# Antibody Fv designs against an Acinetobacter DUF1456 family protein

Target sequence: MVKRRYYKPVTAETYRNLFDLDINGMRILEHLAATFCKSIYVRGGLEADRESCFRAGQNDVVQFILKQINRANDPNYKEQVND

Starting Fv, numbered sequentially along each chain: VH: QVQLVQSGAEVKKPGSSVKVSCKASGYTFSSYPMHWVRQAPGQGLEWIGYILIKHGITEYNQKFKDKATITADESTNTAYMELSSLRSEDTAVYYCARITITQSYWGQGTLVTVSS VL: DIQMTQSPSTLSASVGDRVTITCSASSSGGFHHWYQQKPGKAPKLLIYTWFNLQSGVPARFSGSGSGTEFTLTISSLQPDDFATYYCHQLSASINTFGQGTKVEVK

Predicted complex (target, then binder):
Amino acid sequence: MVKRRYYKPVTAETYRNLFDLDINGMRILEHLAATFCKSIYVRGGLEADRESCFRAGQNDVVQFILKQINRANDPNYKEQVND
Amino acid sequence: QVQLVQSGAEVKKPGSSVKVSCKASGYTFSSYPMHWVRQAPGQGLEWIGYILIKHGITEYNQKFKDKATITADESTNTAYMELSSLRSEDTAVYYCARITITQSYWGQGTLVTVSS
Amino acid sequence: DIQMTQSPSTLSASVGDRVTITCSASSSGGFHHWYQQKPGKAPKLLIYTWFNLQSGVPARFSGSGSGTEFTLTISSLQPDDFATYYCHQLSASINTFGQGTKVEVK
Repeated sequence: MVKRRYYKPVTAETYRNLFDLDINGMRILEHLAATFCKSIYVRGGLEADRESCFRAGQNDVVQFILKQINRANDPNYKEQVND
Repeated sequence: QVQLVQSGAEVKKPGSSVKVSCKASGYTFSSYPMHWVRQAPGQGLEWIGYILIKHGITEYNQKFKDKATITADESTNTAYMELSSLRSEDTAVYYCARITITQSYWGQGTLVTVSS
Repeated sequence: DIQMTQSPSTLSASVGDRVTITCSASSSGGFHHWYQQKPGKAPKLLIYTWFNLQSGVPARFSGSGSGTEFTLTISSLQPDDFATYYCHQLSASINTFGQGTKVEVK
């Protein structure tokens, strides 16, 4: 059984509306950044390289959110259509 | 395109007040906070406060909470900052700015000169 | 009350020099921006959120840091880069600018 759909596709504007245009959203993103945006590179061969990749992944989630906000504020950006 | 156009320069006597305006265009005025920043001659930038226009919430630098009053009029897309009990130390260029996590747009600045 | 301290306050440099400006915050948090300001002009955003270059900013500019320590680097100074630079902690609560770093001709 299909319920009436209330969800719309997530776009760059969705991220901006949540994280840049809402006071609690901005506070949450501040907290996420403080938690996960730390030094990424770890020296020490292959094991340190795996830790560096893990930390890069954590940082990349926060950076992805920031990029979406930036895209929504750019009048020249157009939302990509996935294949 | 985002534009912030401020009112003209003011010359004031100590003890008086001044109200600087900042008219916004090119975006949805109420959706973004508006910041006020001052710069005394030859000095650095000093944050005064902001208004969350949609919510009517203001935040102030503690230094300015008894000096500055920040307001906005959504019907005219205009933000205001009023300074009271002016002193010579309040001589500065006053900027409005739309500052977000990824962007900033600044007014041209308003020189307020306080002299006897 | 949050303090943002830039070092140095003034820096004499020549075209081609590598320039490093540091900013130390008394408290962690917020989003760290870097601005460039030339005389008679409003500040211009160069770096948003620690290390992201604003559109149209040359690649010789870079930002780094975390926690309370942040750095703006110009890898090879150009004539257009003589200006005053400010760090800014943007927050949903208190916002603070550093006192500025003037980069001037040696």

Nothing was tested at the bench, and every structure and effect on binding is a model's prediction.

## The light-chain loops and CDR-H3

Design 1 combined light-chain p.Tyr48Lys and p.Trp50Phe and was predicted to bind about as well as the starting Fv, which remained the template. Lys48 hydrogen-bonded to target Asn70, which the framework tyrosine had only grazed. In CDR-L2, the smaller Phe50 lost the tryptophan's faint contacts with target Ala33 and Leu66.

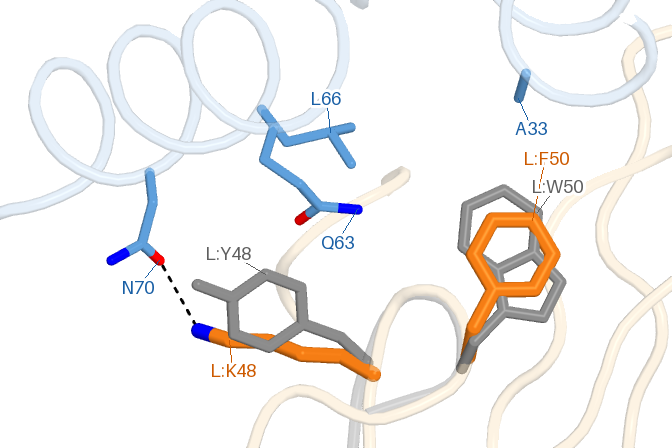
Light-chain p.Tyr48Lys and p.Trp50Phe, with old side chains gray, new ones orange, and target Ala33, Gln63, Leu66 and Asn70 blue. The close-ups each come from a single predicted structure, whose polar contacts are dashed; a bond that most other predictions lack is treated as absent in the text.

Heavy-chain p.Ile99Leu and light-chain p.Gly29Val, in design 2, left predicted binding essentially unchanged and were dropped. Neither residue at heavy-chain 99 held a target contact. Val29 brushed target Glu30, and light-chain Gly30 gained a backbone hydrogen bond to it, without evident benefit.

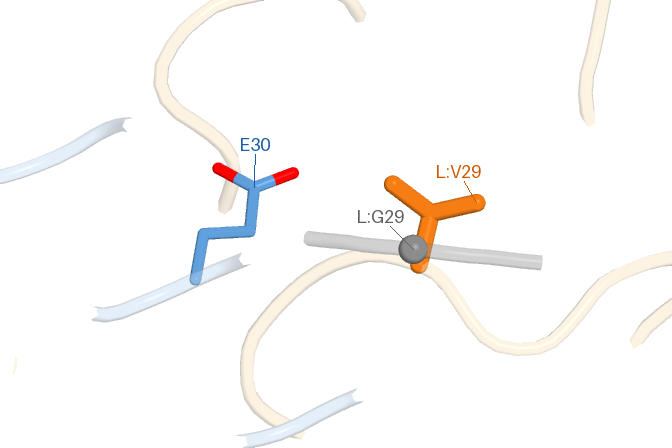
Light-chain p.Gly29Val with target Glu30.

Design 3 carried heavy-chain p.Thr100His and p.Ile101Leu with light-chain p.Trp50Met, and was predicted to bind much like the template, which stayed. In CDR-H3, His100 turned a marginal contact with target Asp20 into packing and a hydrogen bond, while Leu101 reproduced isoleucine's contacts with target Asp20 and Met26. Met50 only skimmed target Gln63.

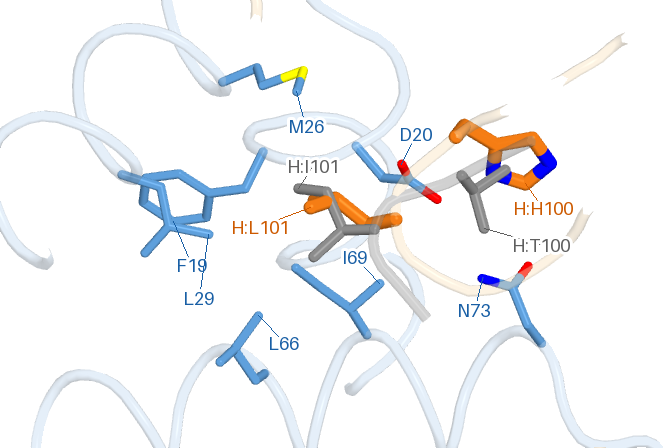
Heavy-chain p.Thr100His and p.Ile101Leu with target residues including Asp20, Met26 and Ile69.

## Around target Asp20, Ile23 and Met26

With heavy-chain p.His55Gln and light-chain p.Leu90Phe, design 4 was predicted to bind better and became the template. His55 in CDR-H2 had made no stable contact, whereas glutamine, with its flexible amide, hydrogen-bonded to target Asp22 and the backbone of target Ile23. Heavy-chain Ile57 also settled against Ile23. Phe90 covered target Met26 as leucine had, although heavy-chain Ile101 and light-chain Phe31 lost that contact. Neither change was tested alone.

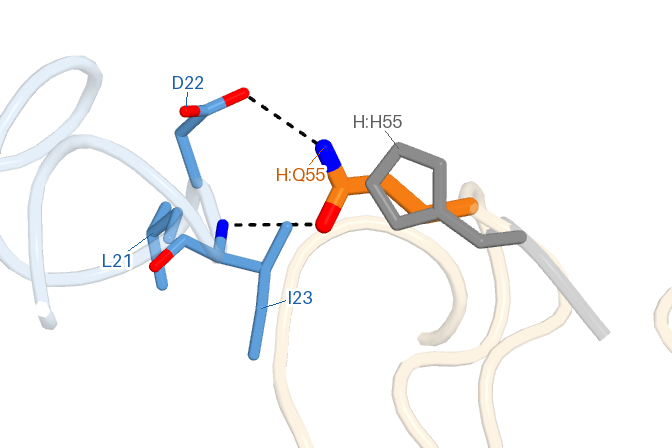
Heavy-chain p.His55Gln with target Leu21, Asp22 and Ile23.

Design 5 introduced heavy-chain p.Thr100Gly and p.Gln103Glu with light-chain p.Ser93Asp; it was predicted to bind worse and was discarded. Glycine gave up the hydrogen bond and packing that Thr100 made with target Asp20 in this template. Glu103 gained a hydrogen bond to target Asn73 but brought negative charge near Asp20, a plausible source of repulsion. Asp93, like serine, found no partner, and heavy-chain Gln55 lost its hydrogen bonds.

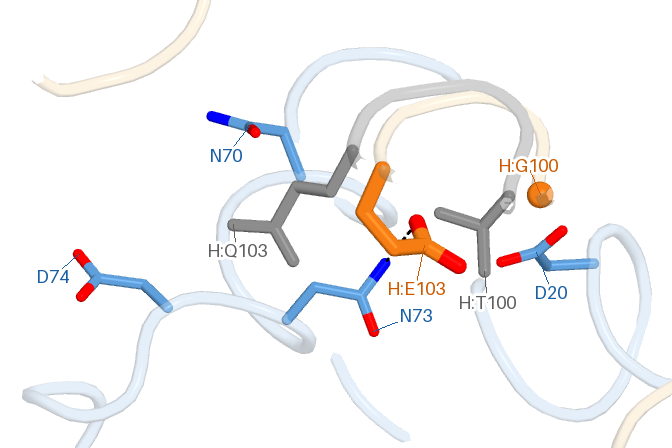
Heavy-chain p.Thr100Gly and p.Gln103Glu with target Asp20, Asn70, Asn73 and Asp74.

Heavy-chain p.Leu52Phe and light-chain p.Gly30Ser made little difference to predicted binding in design 6 and were not kept. The aromatic ring extended leucine's packing on target Ile23 to Leu21 and Met26, and Ser30 hydrogen-bonded to target Glu30, which glycine had scarcely reached. Why these additions brought no gain was unclear.

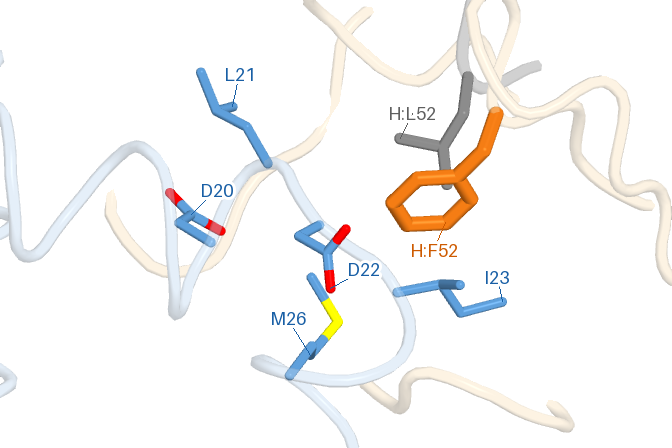
Heavy-chain p.Leu52Phe with target residues including Leu21, Ile23 and Met26.

Design 7 paired light-chain p.Gly30Ser with p.Phe90Met and was predicted to bind worse, so the template stood. Met90 still lay against target Met26, but Ser30 had no lasting contact and light-chain Ser91 lost its hydrogen bond to target Glu30. Since design 6 tolerated Ser30, exchanging the rigid ring for a flexible chain seemed the likelier cause.

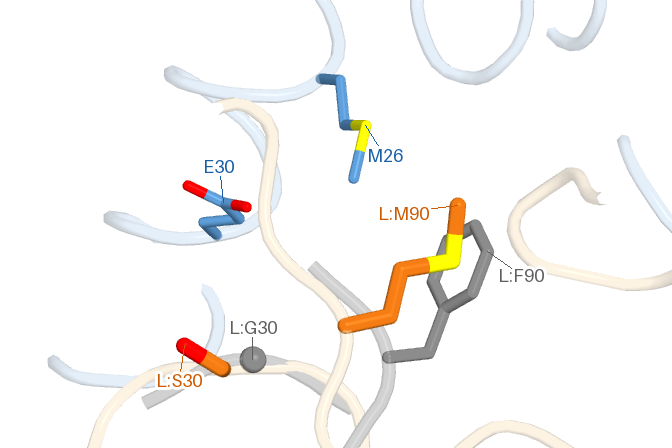
Light-chain p.Gly30Ser and p.Phe90Met with target Met26 and Glu30.

## Around target Leu66

Heavy-chain p.Pro33Ser joined light-chain p.Gly30Asn and p.Thr49Ile in design 8, which was predicted to bind far worse and was set aside. In the template, Thr49 rested on target Leu66, while Pro33 and Gly30 lightly touched target Leu21 and Glu30, respectively. The new complex could not be modelled reliably, so contacts offered no explanation.

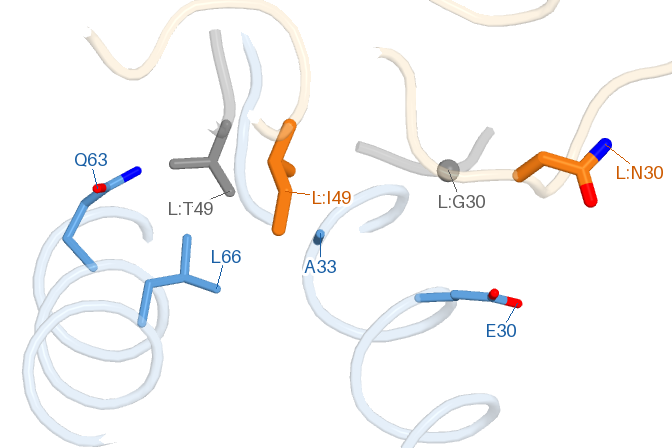
Light-chain p.Gly30Asn and p.Thr49Ile with target Glu30, Ala33, Gln63 and Leu66.

For design 9, with light-chain p.Thr49Pro and p.Phe51Gly, the prediction was worse binding, and neither change was retained. Pro49 kept only a trace of the packing against target Leu66, and Gly51 lost the ring's contact with target Gln63. Proline restricts a backbone and glycine loosens it, so CDR-L2 may have shifted. Heavy-chain Gln55 also lost its hydrogen bonds.

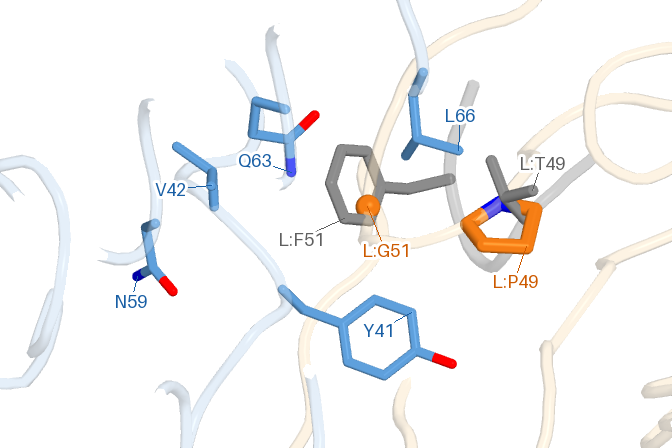
Light-chain p.Thr49Pro and p.Phe51Gly with target residues including Gln63 and Leu66.

Design 10, carrying heavy-chain p.Ile57Leu and light-chain p.Phe31Leu, was predicted to bind worse and left the template in place. Phe31 had spanned target Leu29, Glu30, Ala33 and Leu66, whereas the smaller leucine reached only Glu30. Leu57 lost isoleucine's contact with target Ile23, and the heavy-chain Gln55 hydrogen bonds disappeared. Poorer hydrophobic packing at either site could have been responsible.

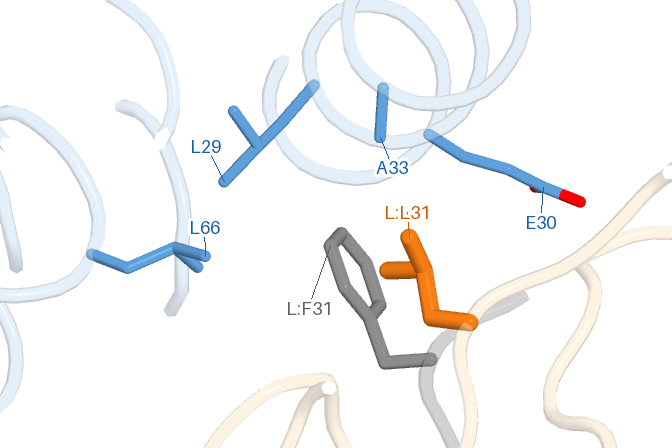
Light-chain p.Phe31Leu with target Leu29, Glu30, Ala33 and Leu66.

## CDR-H1 and the target's charged residues

Design 11 brought together heavy-chain p.Pro33Arg and p.Gln103Asp with light-chain p.Phe51Thr. It was predicted to bind better and became the template. Where proline had merely grazed target Leu21, Arg33 formed a salt bridge with target Asp20 and hydrogen-bonded to its backbone. Asp103 preserved the packing against target Asn73, without the close approach of like charges seen with the longer glutamate. Thr51 largely withdrew from target Gln63. The new charge pair plausibly drove the gain, though it was never isolated.

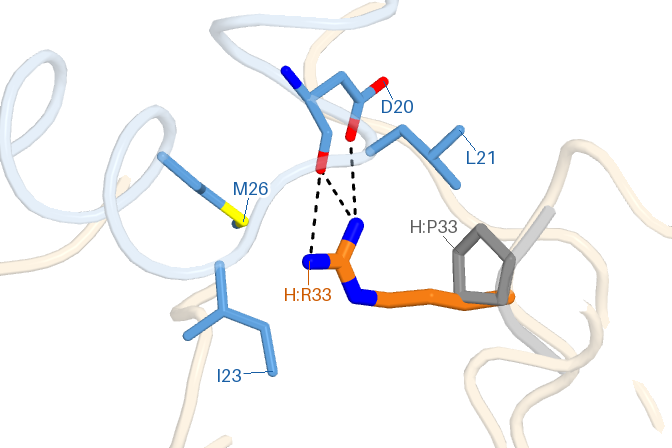
Heavy-chain p.Pro33Arg with target Asp20, Leu21, Ile23 and Met26.

In design 12, heavy-chain p.Ser31Val and p.Tyr105His with light-chain p.Ser91Leu left predicted binding about level and were not adopted. Val31 traded a backbone hydrogen bond to target Arg16 for packing on target Leu21, and Leu91 replaced a hydrogen bond to target Glu30 with packing. His105 lost a slight contact with target Pro75. The exchanges may have cancelled out.

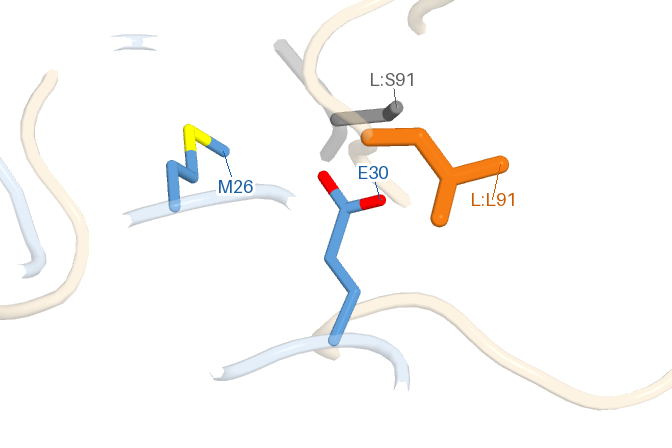
Light-chain p.Ser91Leu with target Met26 and Glu30.

Heavy-chain p.Tyr32Phe and light-chain p.Trp50Tyr gave design 13, predicted to bind about the same as the template, which was kept. Phe32 lay against target Arg16 just as tyrosine had, suggesting that the hydroxyl was dispensable here. Tyr50 made looser contact with target Ala33 than tryptophan, at no apparent cost.

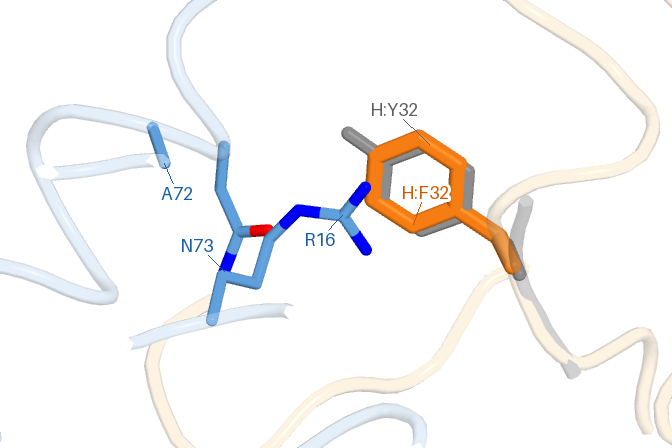
Heavy-chain p.Tyr32Phe with target Arg16, Ala72 and Asn73.

Design 14, with heavy-chain p.Ser31Asp and light-chain p.Ser93Asp, was predicted to bind better and took over as template. Asp93 formed a salt bridge with target Arg27, where serine had had no partner. Asp31 lost the backbone hydrogen bond to target Arg16 and only brushed target Leu21, but heavy-chain Tyr32 now hydrogen-bonded to the former and packed against the latter. Heavy-chain Gln55 regained its bond to target Asp22, lost in design 11. Asp93 had formed no bridge in design 5, so any benefit probably depended on its surroundings.

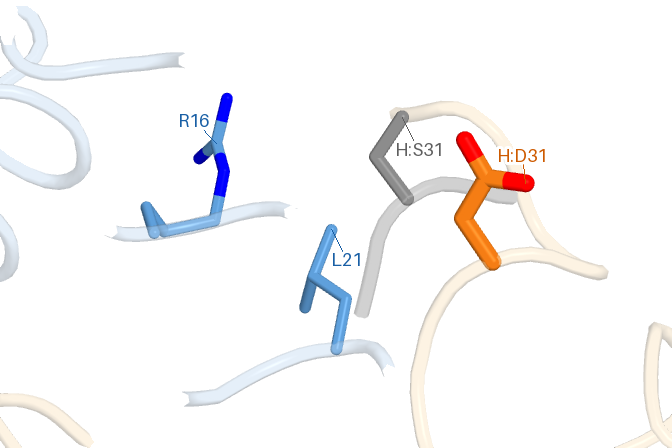
Heavy-chain p.Ser31Asp with target Arg16 and Leu21.

After heavy-chain p.Asp31Gly and light-chain p.Tyr48Gly, design 15 was predicted to bind worse and was not carried forward. Tyr48 had both packed against and hydrogen-bonded to target Asn70 in this template, and glycine did neither. Gly31 restored the backbone bond to target Arg16, while heavy-chain Tyr32 lost its own bond there and its packing on target Leu21. Either change could have contributed.

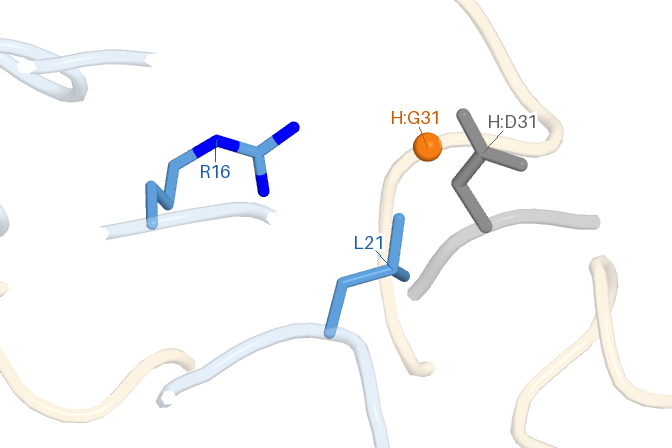
Heavy-chain p.Asp31Gly with target Arg16 and Leu21.

## The whole interface

Design 14 was the best overall and was predicted to bind far better than the starting Fv, with moderate confidence in its modelled interface. It carried heavy-chain p.Ser31Asp, p.Pro33Arg, p.His55Gln and p.Gln103Asp, and light-chain p.Phe51Thr, p.Leu90Phe and p.Ser93Asp.

Final sequence: VH: QVQLVQSGAEVKKPGSSVKVSCKASGYTFSDYRMHWVRQAPGQGLEWIGYILIKQGITEYNQKFKDKATITADESTNTAYMELSSLRSEDTAVYYCARITITDSYWGQGTLVTVSS VL: DIQMTQSPSTLSASVGDRVTITCSASSSGGFHHWYQQKPGKAPKLLIYTWTNLQSGVPARFSGSGSGTEFTLTISSLQPDDFATYYCHQFSADINTFGQGTKVEVK

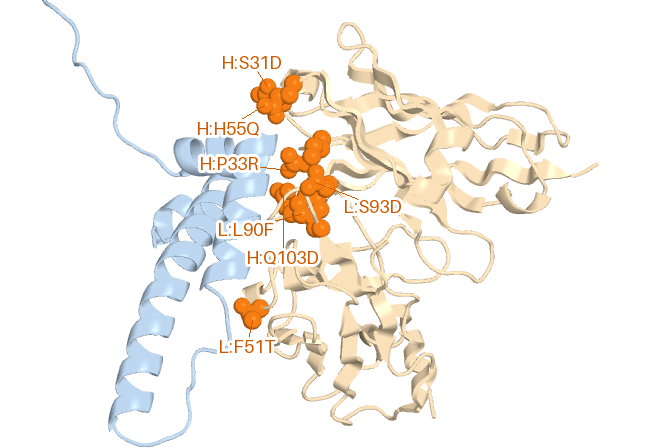
The final complex, with the target pale blue, the binder pale orange and side chains that differ from the start as orange spheres.

The predictions favored complementary partners for the target's charges: heavy-chain Arg33 for Asp20, the heavy-chain Gln55 amide for Asp22, and light-chain Asp93 for Arg27. They also favored hydrophobic cover, with light-chain Phe31 and Phe90 over the patch formed by target Met26, Leu29 and Leu66, heavy-chain Ile57 on target Ile23, and an aliphatic residue at heavy-chain 101. Further support came from an aromatic ring at heavy-chain 32, heavy-chain Thr102 bonding to target Asn73, light-chain Thr49 on target Leu66, and a side chain at light-chain 48 long enough to bond to target Asn70.

Judging from combined changes, the predictions disfavored glutamate near target Asp20, glycine in place of contacting side chains, loss of the rings at light-chain 31 and 90, and proline or isoleucine at light-chain 49. Extra contacts alone often left predicted binding unchanged.